# Nanobody designs against an ABM domain-containing protein

The target is an ABM domain-containing protein from Pseudonocardiaceae.

Target sequence: MTTTETGVFRVLLEIDIGDTPPSDFFAAWDRMAATAGRAPGILAQSLNAHTRETGRYFVVSEWDTPEDFRAFSAGEAHEELAKALKALGRTVSMTGMRQVRTSPPADPEERP

Starting nanobody, numbered sequentially along the chain: EVQLVESGGGLVQAGGSLRLSCVASGITIGGVPMAWYRQPPGNERDWVATIWGSDTDYADSVKGRFTVSRDNAKNTLYLQMNSLEPEDTATYYCWDQLDNIWGQGTLVTVSS

Computed backbone of the complex, before any changes:
């Protein structure tokens, strides 16, 4: 049995906050996340720090479709919140991705 | 079914102006990073300008002469090019960063 073609759409966003205090950036992201969490098609979102480089962050968001993300991103509420985030960090890149395969973790009894 | 179609290129004398359009279909461009690139004859594609929401950024060589803008109701990206120089001669492309979609390009030739 093969995976289906209806994979989750993901957006990977890389942000460099430079010398901005992380707590200010986290607060701005929390406000965006609260708004995004109500958007049609949202499935999950997370803010992730690079494991070694300070100031380097990655947002992963998961959506039913690319169109759901694009509709949210075009909205006025998103624009104001995005402006606040952009004042605190530089966007390095944004990449859309469609899930084509997934693998659940192995049963604990199958691992040593 | 997803397309970016540029138009508005042509022959213009140095010092003149042109406005390029990039009409998107099959995707909504209003909230995602969009860019203009250009490819001079026999050369690599060079970044010209980026727009993301209300944020814009420009290559040094065009700053002050070119303006990127977007009309969300028409799902259209624009590049206003003023004070054109022969060095601006190139095929101009619009780019949707989220899905890495390029248009076909529109040729701008600036004669001295």
């Amino acid at each position: 049995m093969t995976t289906t073609e209806t994979g989750v759409f993901r957006v990977l966003l890389e942000i460099d906050i430079g010398d901005t205090p992380p707590s200010d950036f986290f607060a701005a992201w929390d406000r965006m996340a609260a708004t995004a969490g109500r958007a049609p098609g949202i499935l999950a979102q997370s803010l992730n720090a690079h494991t070694r480089e300070t100031g380097r962050y990655f947002v992963v968001s998961e959506w039913d479709t690319p169109e759901d993300f694009r509709a949210f991103s075009a909205g006025e509420a998103h624009e104001e919140l995005a402006k606040a985030l952009k004042a605190l960090g530089r966007t390095v890149s944004m990449t859309g991705m469609r899930q084509v395969r997934t693998s659940p973790p192995a049963d604990p009894e199958e691992r040593p | 079914e997803v397309q970016l179609v540029e138009s508005g290129g042509g022959l213009v004398q140095a010092g003149g102006s042109l406005r390029l359009s990039c009409v998107a279909s099959g995707i909504t461009i209003g909230g995602v990073p969009m860019a203009w690139y250009r490819q001079p004859p026999g050369n690599e594609r060079d970044w010209v300008a980026t727009i993301w929401g209300s944020d814009t950024d420009y290559a040094d060589s065009v700053k002050g002469r070119f303006t990127v803008s977007r009309d969300n109701a028409k799902n259209t990206l624009y590049l206003q090019m003023n004070s054109l120089e022969p060095e601006d001669t190139a095929t101009y492309y619009c780019w949707d960063q989220l899905d890495n979609i390029w248009g076909q390009g529109t040729l701008v030739t600036v004669s001295s």

All structures and binding outcomes here are in silico predictions from a model of the interface, not measurements.

## Design 1: T28S, G31D, L98Y

Combining T28S and G31D in CDR1 with L98Y in CDR3 sharply lowered predicted affinity. In the starting nanobody, the first template, Thr28 made a backbone hydrogen bond to target Arg70, and Gly31 grazed target Ser73 and Ala74. Leu98 sat against target Phe9, Val11, Phe69, Arg70, Met94 and Gly96, with a backbone hydrogen bond to the last. The variant could not be placed reliably. A larger, more polar tyrosine may have fitted that mostly hydrophobic site poorly, but no single substitution could be blamed.

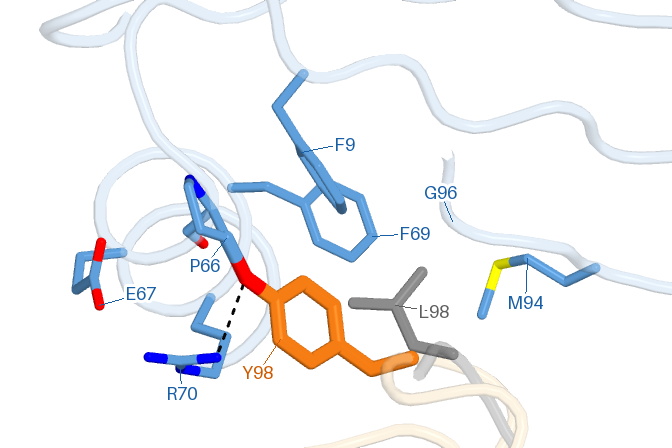
L98Y near target Phe9, Phe69, Arg70 and Met94, with the old side chain gray, the new one orange and target residues blue. These views use one predicted model apiece and draw its polar contacts as dashes; a bond that most other predictions lack is treated as absent in the text.

## Design 2: V32M

With V32M in CDR1, the modelled interaction got weaker. Val32 had rested against target Arg70. The methionine variant had no dependable pose, so the contacts offered no explanation, and valine stayed.

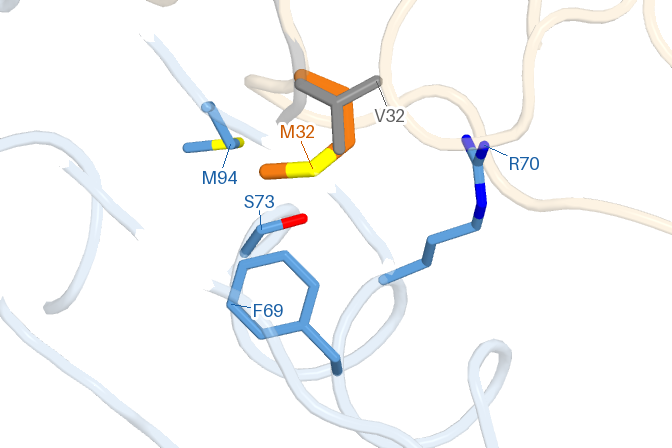
V32M beside target Phe69, Arg70, Ser73 and Met94.

## Design 3: D96V

D96V in CDR3 was predicted to destabilize the complex severely. Asp96 had formed a salt bridge with target Arg70, which a neutral, hydrophobic valine cannot do. Losing that pairing probably explained why no clear binding arrangement emerged.

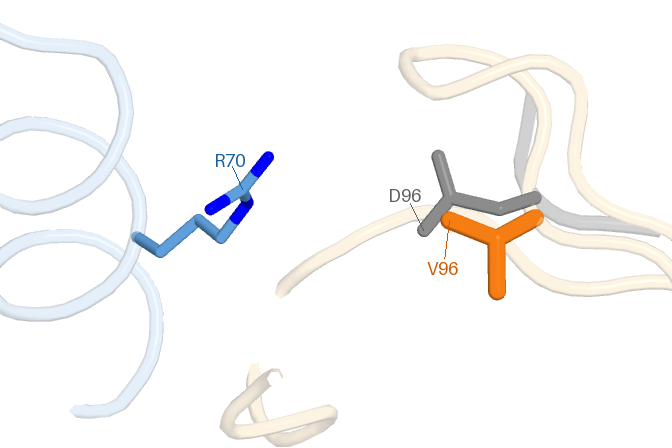
D96V with target Arg70.

## Design 4: G26H

G26H in CDR1 left predicted affinity essentially unchanged. Glycine and histidine alike only brushed target Glu67, suggesting a position at the fringe of the interface. Binder Thr28 added contact with target Arg70, to no evident benefit, and the template kept Gly26.

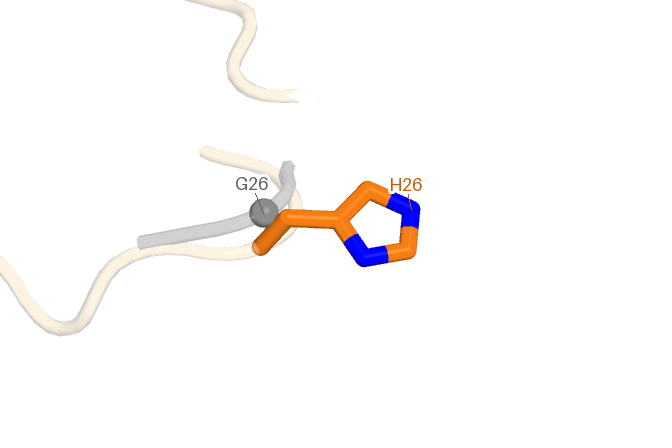
G26H, with no target residue near enough to be drawn.

## Design 5: D55Y

The CDR2 substitution D55Y came out behind in the prediction. Asp55 had lain against target Lys86 and formed a salt bridge with it, whereas tyrosine found no lasting contact. Binder Trp52 also lost its backbone hydrogen bond to Lys86. The bulky ring apparently offered nothing in exchange for those interactions and was not kept.

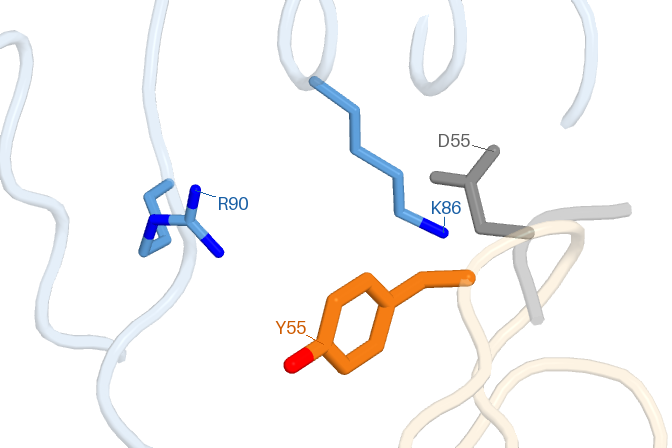
D55Y near target Lys86 and Arg90.

## Design 6: D96T

Predicted affinity fell steeply with D96T in CDR3. The salt bridge from Asp96 to target Arg70 was again removed, and the pose became uncertain. Threonine can hydrogen bond but has no charge, so polarity alone seemed insufficient here.

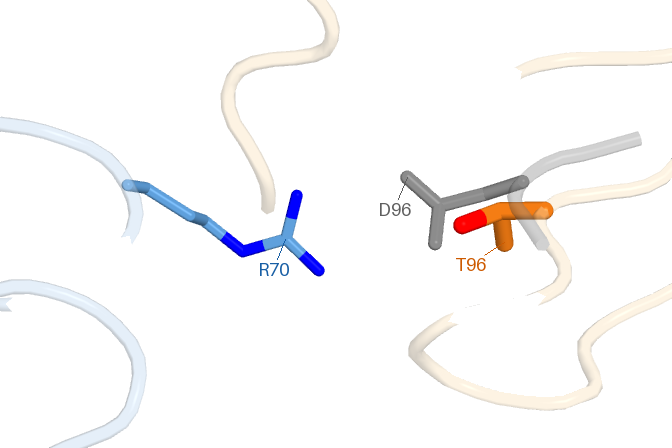
D96T with target Arg70.

## Design 7: Q97Y

Q97Y in CDR3 was predicted to impair binding. Gln97 had only skimmed target Ser93 and Met94. Tyr97 made a backbone hydrogen bond with target Gly96, and binder Asn100 gained hydrogen bonds to target Thr95 and Gly96. However, binder Thr28 and Asp96 lost their bonds to target Arg70, and Leu98 lost contact with target Val11. Those losses probably outweighed the new bonds, and the starting sequence remained the template.

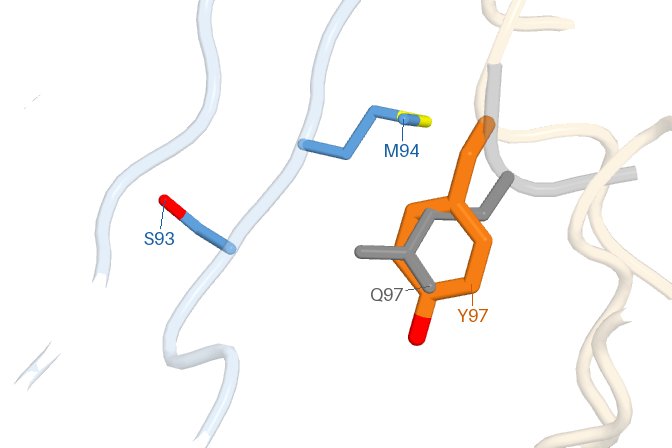
Q97Y beside target Ser93 and Met94.

## Design 8: G30A, V32M, P33L

Together, the CDR1 substitutions G30A, V32M and P33L raised predicted affinity. Ala30 settled against target Ala74, which glycine had hardly reached. Met32 kept valine's contact with target Arg70 and extended to Phe69, while Leu33, like the proline before it, met target Met94.

Elsewhere, binder Trp52 gained contact with target Ala82 but lost its backbone bond to Lys86. Binder Ser54 hydrogen bonded to target Glu79, and binder Gln97 closed in on target Ser93. Fuller nonpolar packing plausibly helped. Since V32M alone had been unfavorable, its effect appeared to depend on its neighbors, and the gain could be credited only to the set. All three entered the template.

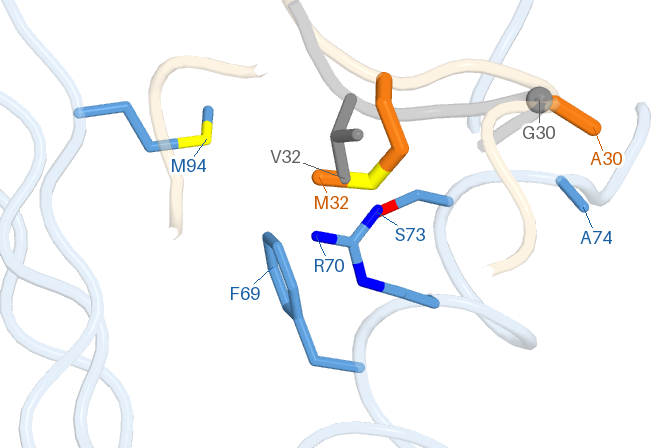
V32M and G30A with target Phe69, Arg70, Ser73, Ala74 and Met94.

## Design 9: D57G

D57G in CDR2 came out ahead of the new template in the prediction. Asp57 had made only glancing contact with target Lys86, and glycine did no more with target Leu88. The gains lay elsewhere: binder Leu33 reached target Val92 and Ser93, and binder Trp52 reached target Leu81. Removing the aspartate may have let the loops settle closer. Gly57 was carried forward.

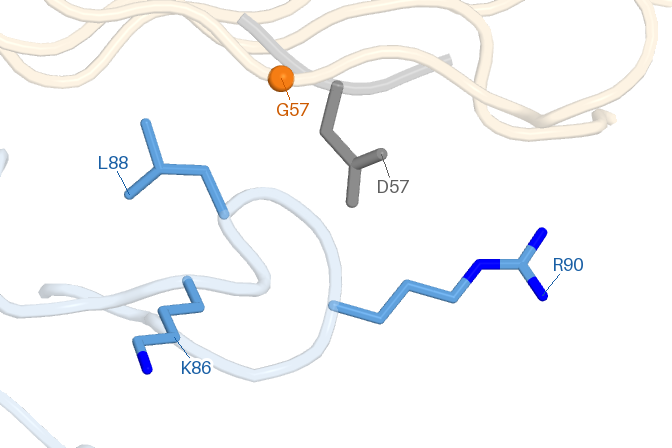
D57G near target Lys86, Leu88 and Arg90.

## Design 10: D55T

The modelled interaction got stronger with D55T in CDR2. By this stage Asp55 no longer paired with target Lys86. It lay against target Ala82 and Lys83, close to the like charge of Glu79. Threonine contacted target Ala82 and Leu88, probably relieving that repulsion while offering a methyl group to nonpolar neighbors. Thr55 joined the template.

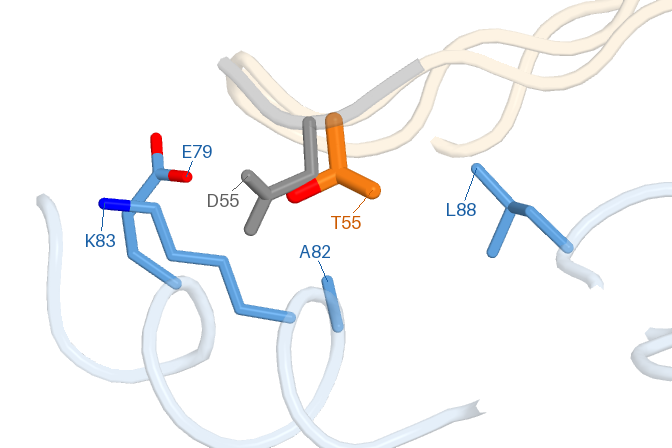
D55T among target Glu79, Ala82, Lys83 and Leu88.

## Design 11: D96H

D96H in CDR3 finished far behind in the prediction. Asp96 still paired with target Arg70 in the template, and the histidine variant gave no trustworthy pose. Like valine and threonine, histidine supplies no negative charge, which strengthened the inference that this position needed an acid.

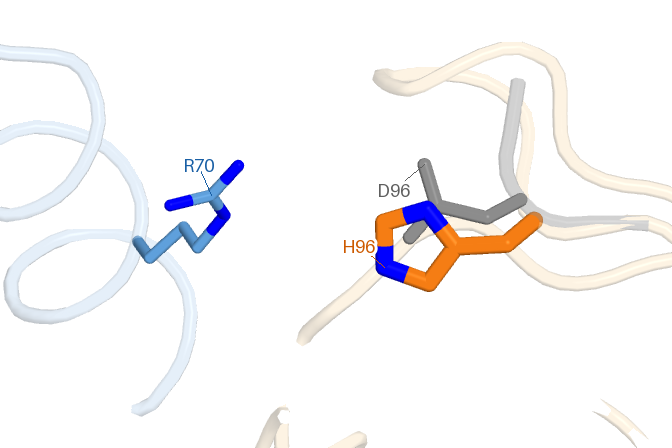
D96H with target Arg70.

## Design 12: G57W

G57W in CDR2 was predicted to improve binding. Where glycine had just grazed target Leu88, tryptophan lay against target Lys86 and Thr91 and hydrogen bonded to the backbone of Arg90. An indole suits such a site, since it can cover a lysine's aliphatic stem and also donate a hydrogen bond.

Binder Gly53 and Thr56 gained backbone bonds to target His78 and Lys86, respectively, and Thr55 met Lys86. These additions apparently outweighed the lost contacts of binder Trp47 with target Gly89 and of binder Trp52 and Thr55 with target Leu88. This design became the template.

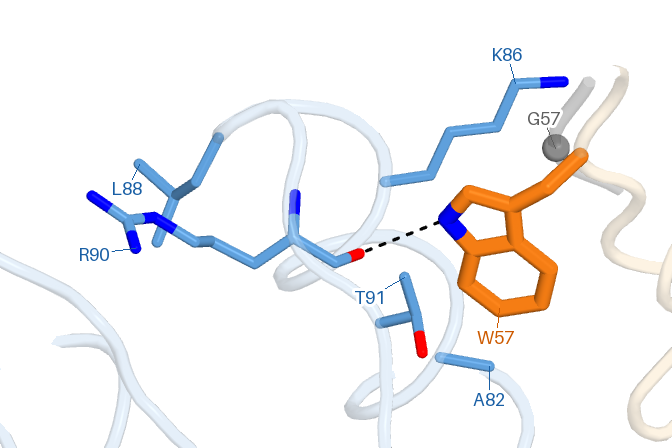
G57W among target Ala82, Lys86, Leu88, Arg90 and Thr91.

## Design 13: I27F, G53L, L98I

Introducing I27F, G53L and L98I, one in each CDR, was predicted to destabilize the complex greatly. Ile27 had leaned on target Arg70, Gly53 had made a backbone bond to target His78, and Leu98 had occupied the site around target Phe9, Val11 and Phe69. No reliable pose remained. Added bulk at 27 or 53, or different branching at 98, could each have spoiled the fit, and their effects could not be separated.

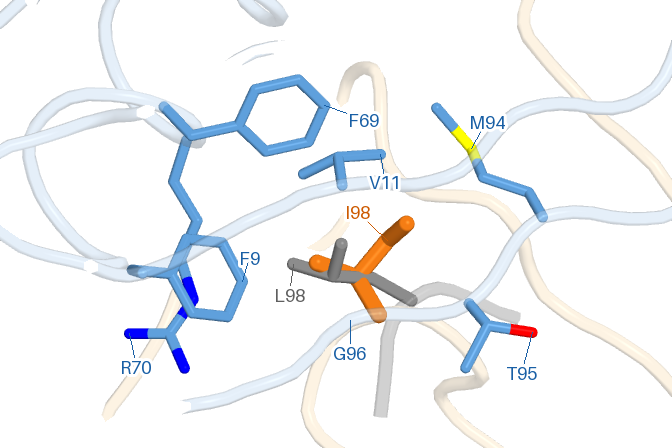
L98I among target Phe9, Val11, Phe69, Arg70 and Met94.

## Design 14: L98F

Predicted affinity fell with L98F in CDR3. Phenylalanine touched all the target residues that leucine had, plus Thr95, but lost the backbone hydrogen bond with Gly96. Binder Gln97 also lost its bond to the backbone of target Met94. The larger ring may have nudged CDR3 away from this target strand, so Leu98 was retained.

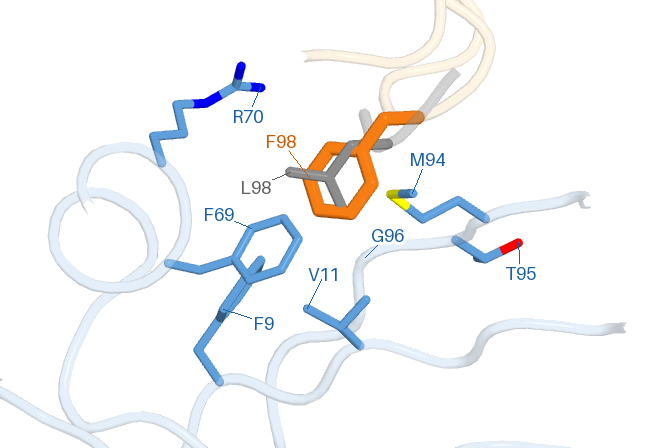
L98F among target Phe9, Val11, Phe69, Met94, Thr95 and Gly96.

## Design 15: G31A

G31A in CDR1 weakened the modelled interaction. Alanine kept glycine's backbone hydrogen bond to target His78 and added contact with Ala74, but binder Met32 lost touch with target Phe69. Even a methyl group seemed enough to shift the loop against this helix, and glycine stayed.

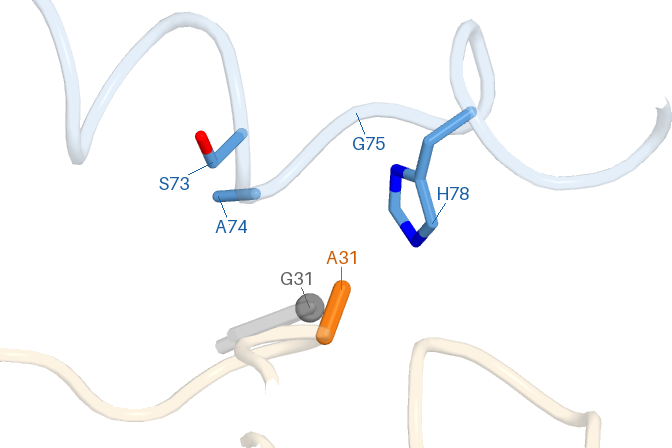
G31A beside target Ser73, Ala74, Gly75 and His78.

## Design 16: G31H

G31H, at the same position, was predicted to impair binding severely. Histidine also preserved the backbone bond to target His78 and touched Ala74, but binder Ala30 lost Ala74 and Met32 lost target Phe69. New contacts from binder Trp57 to target Ala82 and Arg90 did not compensate. The greater penalty for the larger side chain suggested that little room was available.

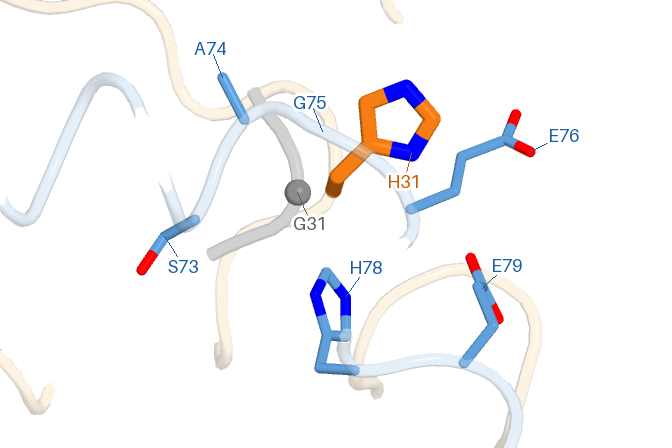
G31H beside target Ser73, Ala74, Gly75, Glu76, His78 and Glu79.

## Design 17: T56L

T56L in CDR2 came out about level in the prediction. Both residues bonded to target Lys86 through the backbone, which probably explained why the side chain mattered little. The template kept Thr56.

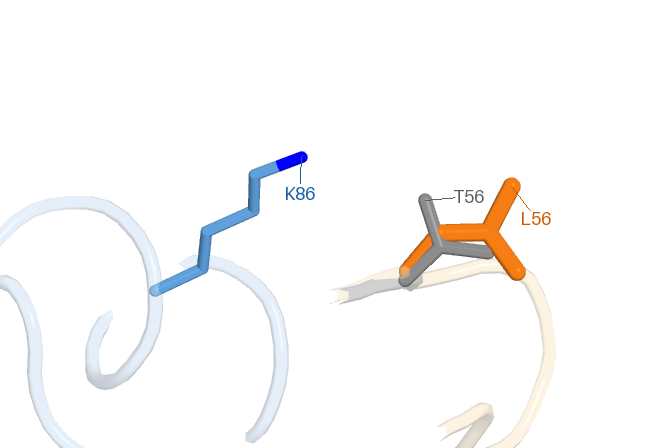
T56L with target Lys86.

## Design 18: W52H

Predicted affinity dropped sharply with W52H in CDR2. Trp52 had spanned target Leu13, His78, Leu81, Ala82, Val92 and Met94. Histidine contacted target Ala82 and Thr91 and hydrogen bonded to His78 and Thr91, but gave up most of the hydrophobic patch.

Binder Gly31 and Gly53 lost their backbone bonds to target His78, binder Leu33 exchanged target Val92 for Thr91, and binder Thr55 gained target Lys83. The small polar ring was probably a poor replacement for the broad indole, and it was not kept.

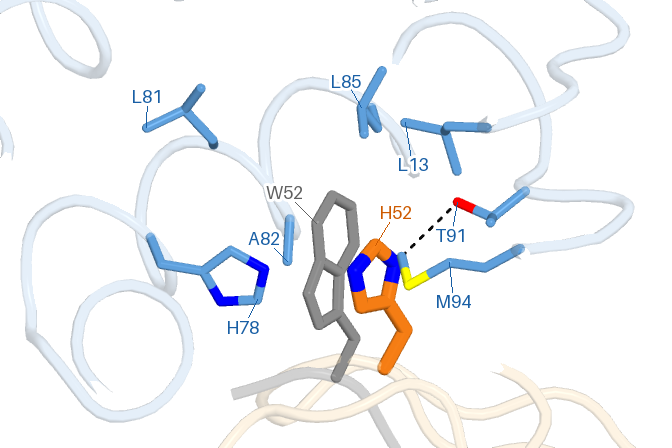
W52H among target Leu13, His78, Leu81, Ala82, Thr91 and Met94.

## Design 19: W52Y

W52Y in CDR2 also came out behind in the prediction, though by less than histidine. Tyrosine retained target His78, Ala82 and Met94 but missed Leu13, Leu81 and Val92. Binder Gly53 lost its bond to His78, while binder Trp57 gained contact with target Arg90. The order of tryptophan, tyrosine and histidine was consistent with a site that rewarded a large nonpolar surface.

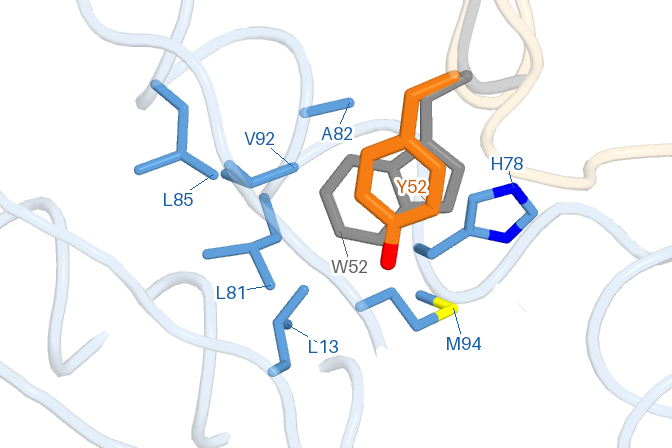
W52Y among target Leu13, His78, Leu81, Ala82, Val92 and Met94.

## The best design and what the predictions favor

Design 12 was the best overall, with a confidently modelled interface and predicted binding far stronger than at the start. It carried G30A, V32M, P33L, D55T and, by way of glycine, D57W.

Final sequence: EVQLVESGGGLVQAGGSLRLSCVASGITIAGMLMAWYRQPPGNERDWVATIWGSTTWYADSVKGRFTVSRDNAKNTLYLQMNSLEPEDTATYYCWDQLDNIWGQGTLVTVSS

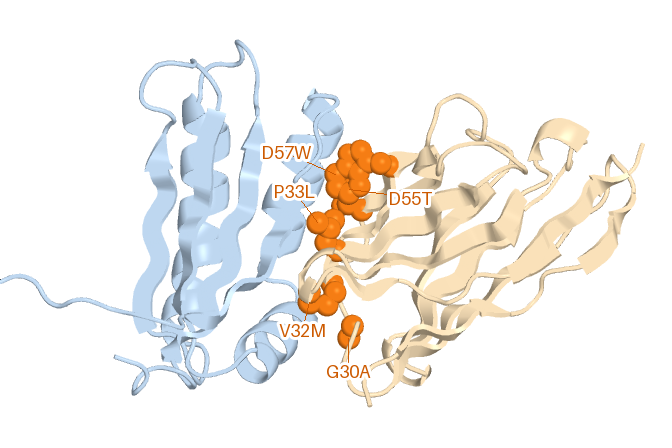
The whole final complex, with the target pale blue, the binder pale orange and side chains that differ from the start as orange spheres.

The predictions favored a binder that surrounded target Arg70. Asp96 and Asp99 formed salt bridges with it, supported by Ile27, Thr28 and Met32. Asp99 was never varied, but every replacement of Asp96 was very costly.

Two largely hydrophobic sites called for different shapes. Leucine at binder position 98 suited the site around target Phe9, Val11 and Phe69 while preserving the backbone bond to Gly96. Tryptophan at 52 best covered target Leu13, Leu81, Val92 and Met94. Nonpolar Ala30, Met32 and Leu33 were favored as a group. Near target Lys86, the preference was for a small neutral threonine at 55 and a tryptophan at 57, while 26 and 56 each tolerated the one substitution tried.

The predictions argued against a side chain at binder position 31, smaller or more polar rings at 52, aromatic residues at 97 or 98, tyrosine at 55, and an acid at 55 once that position lay near target Glu79. Added contacts generally did not pay when they displaced the interactions with target Arg70, Phe69 or the strand from Met94 to Gly96.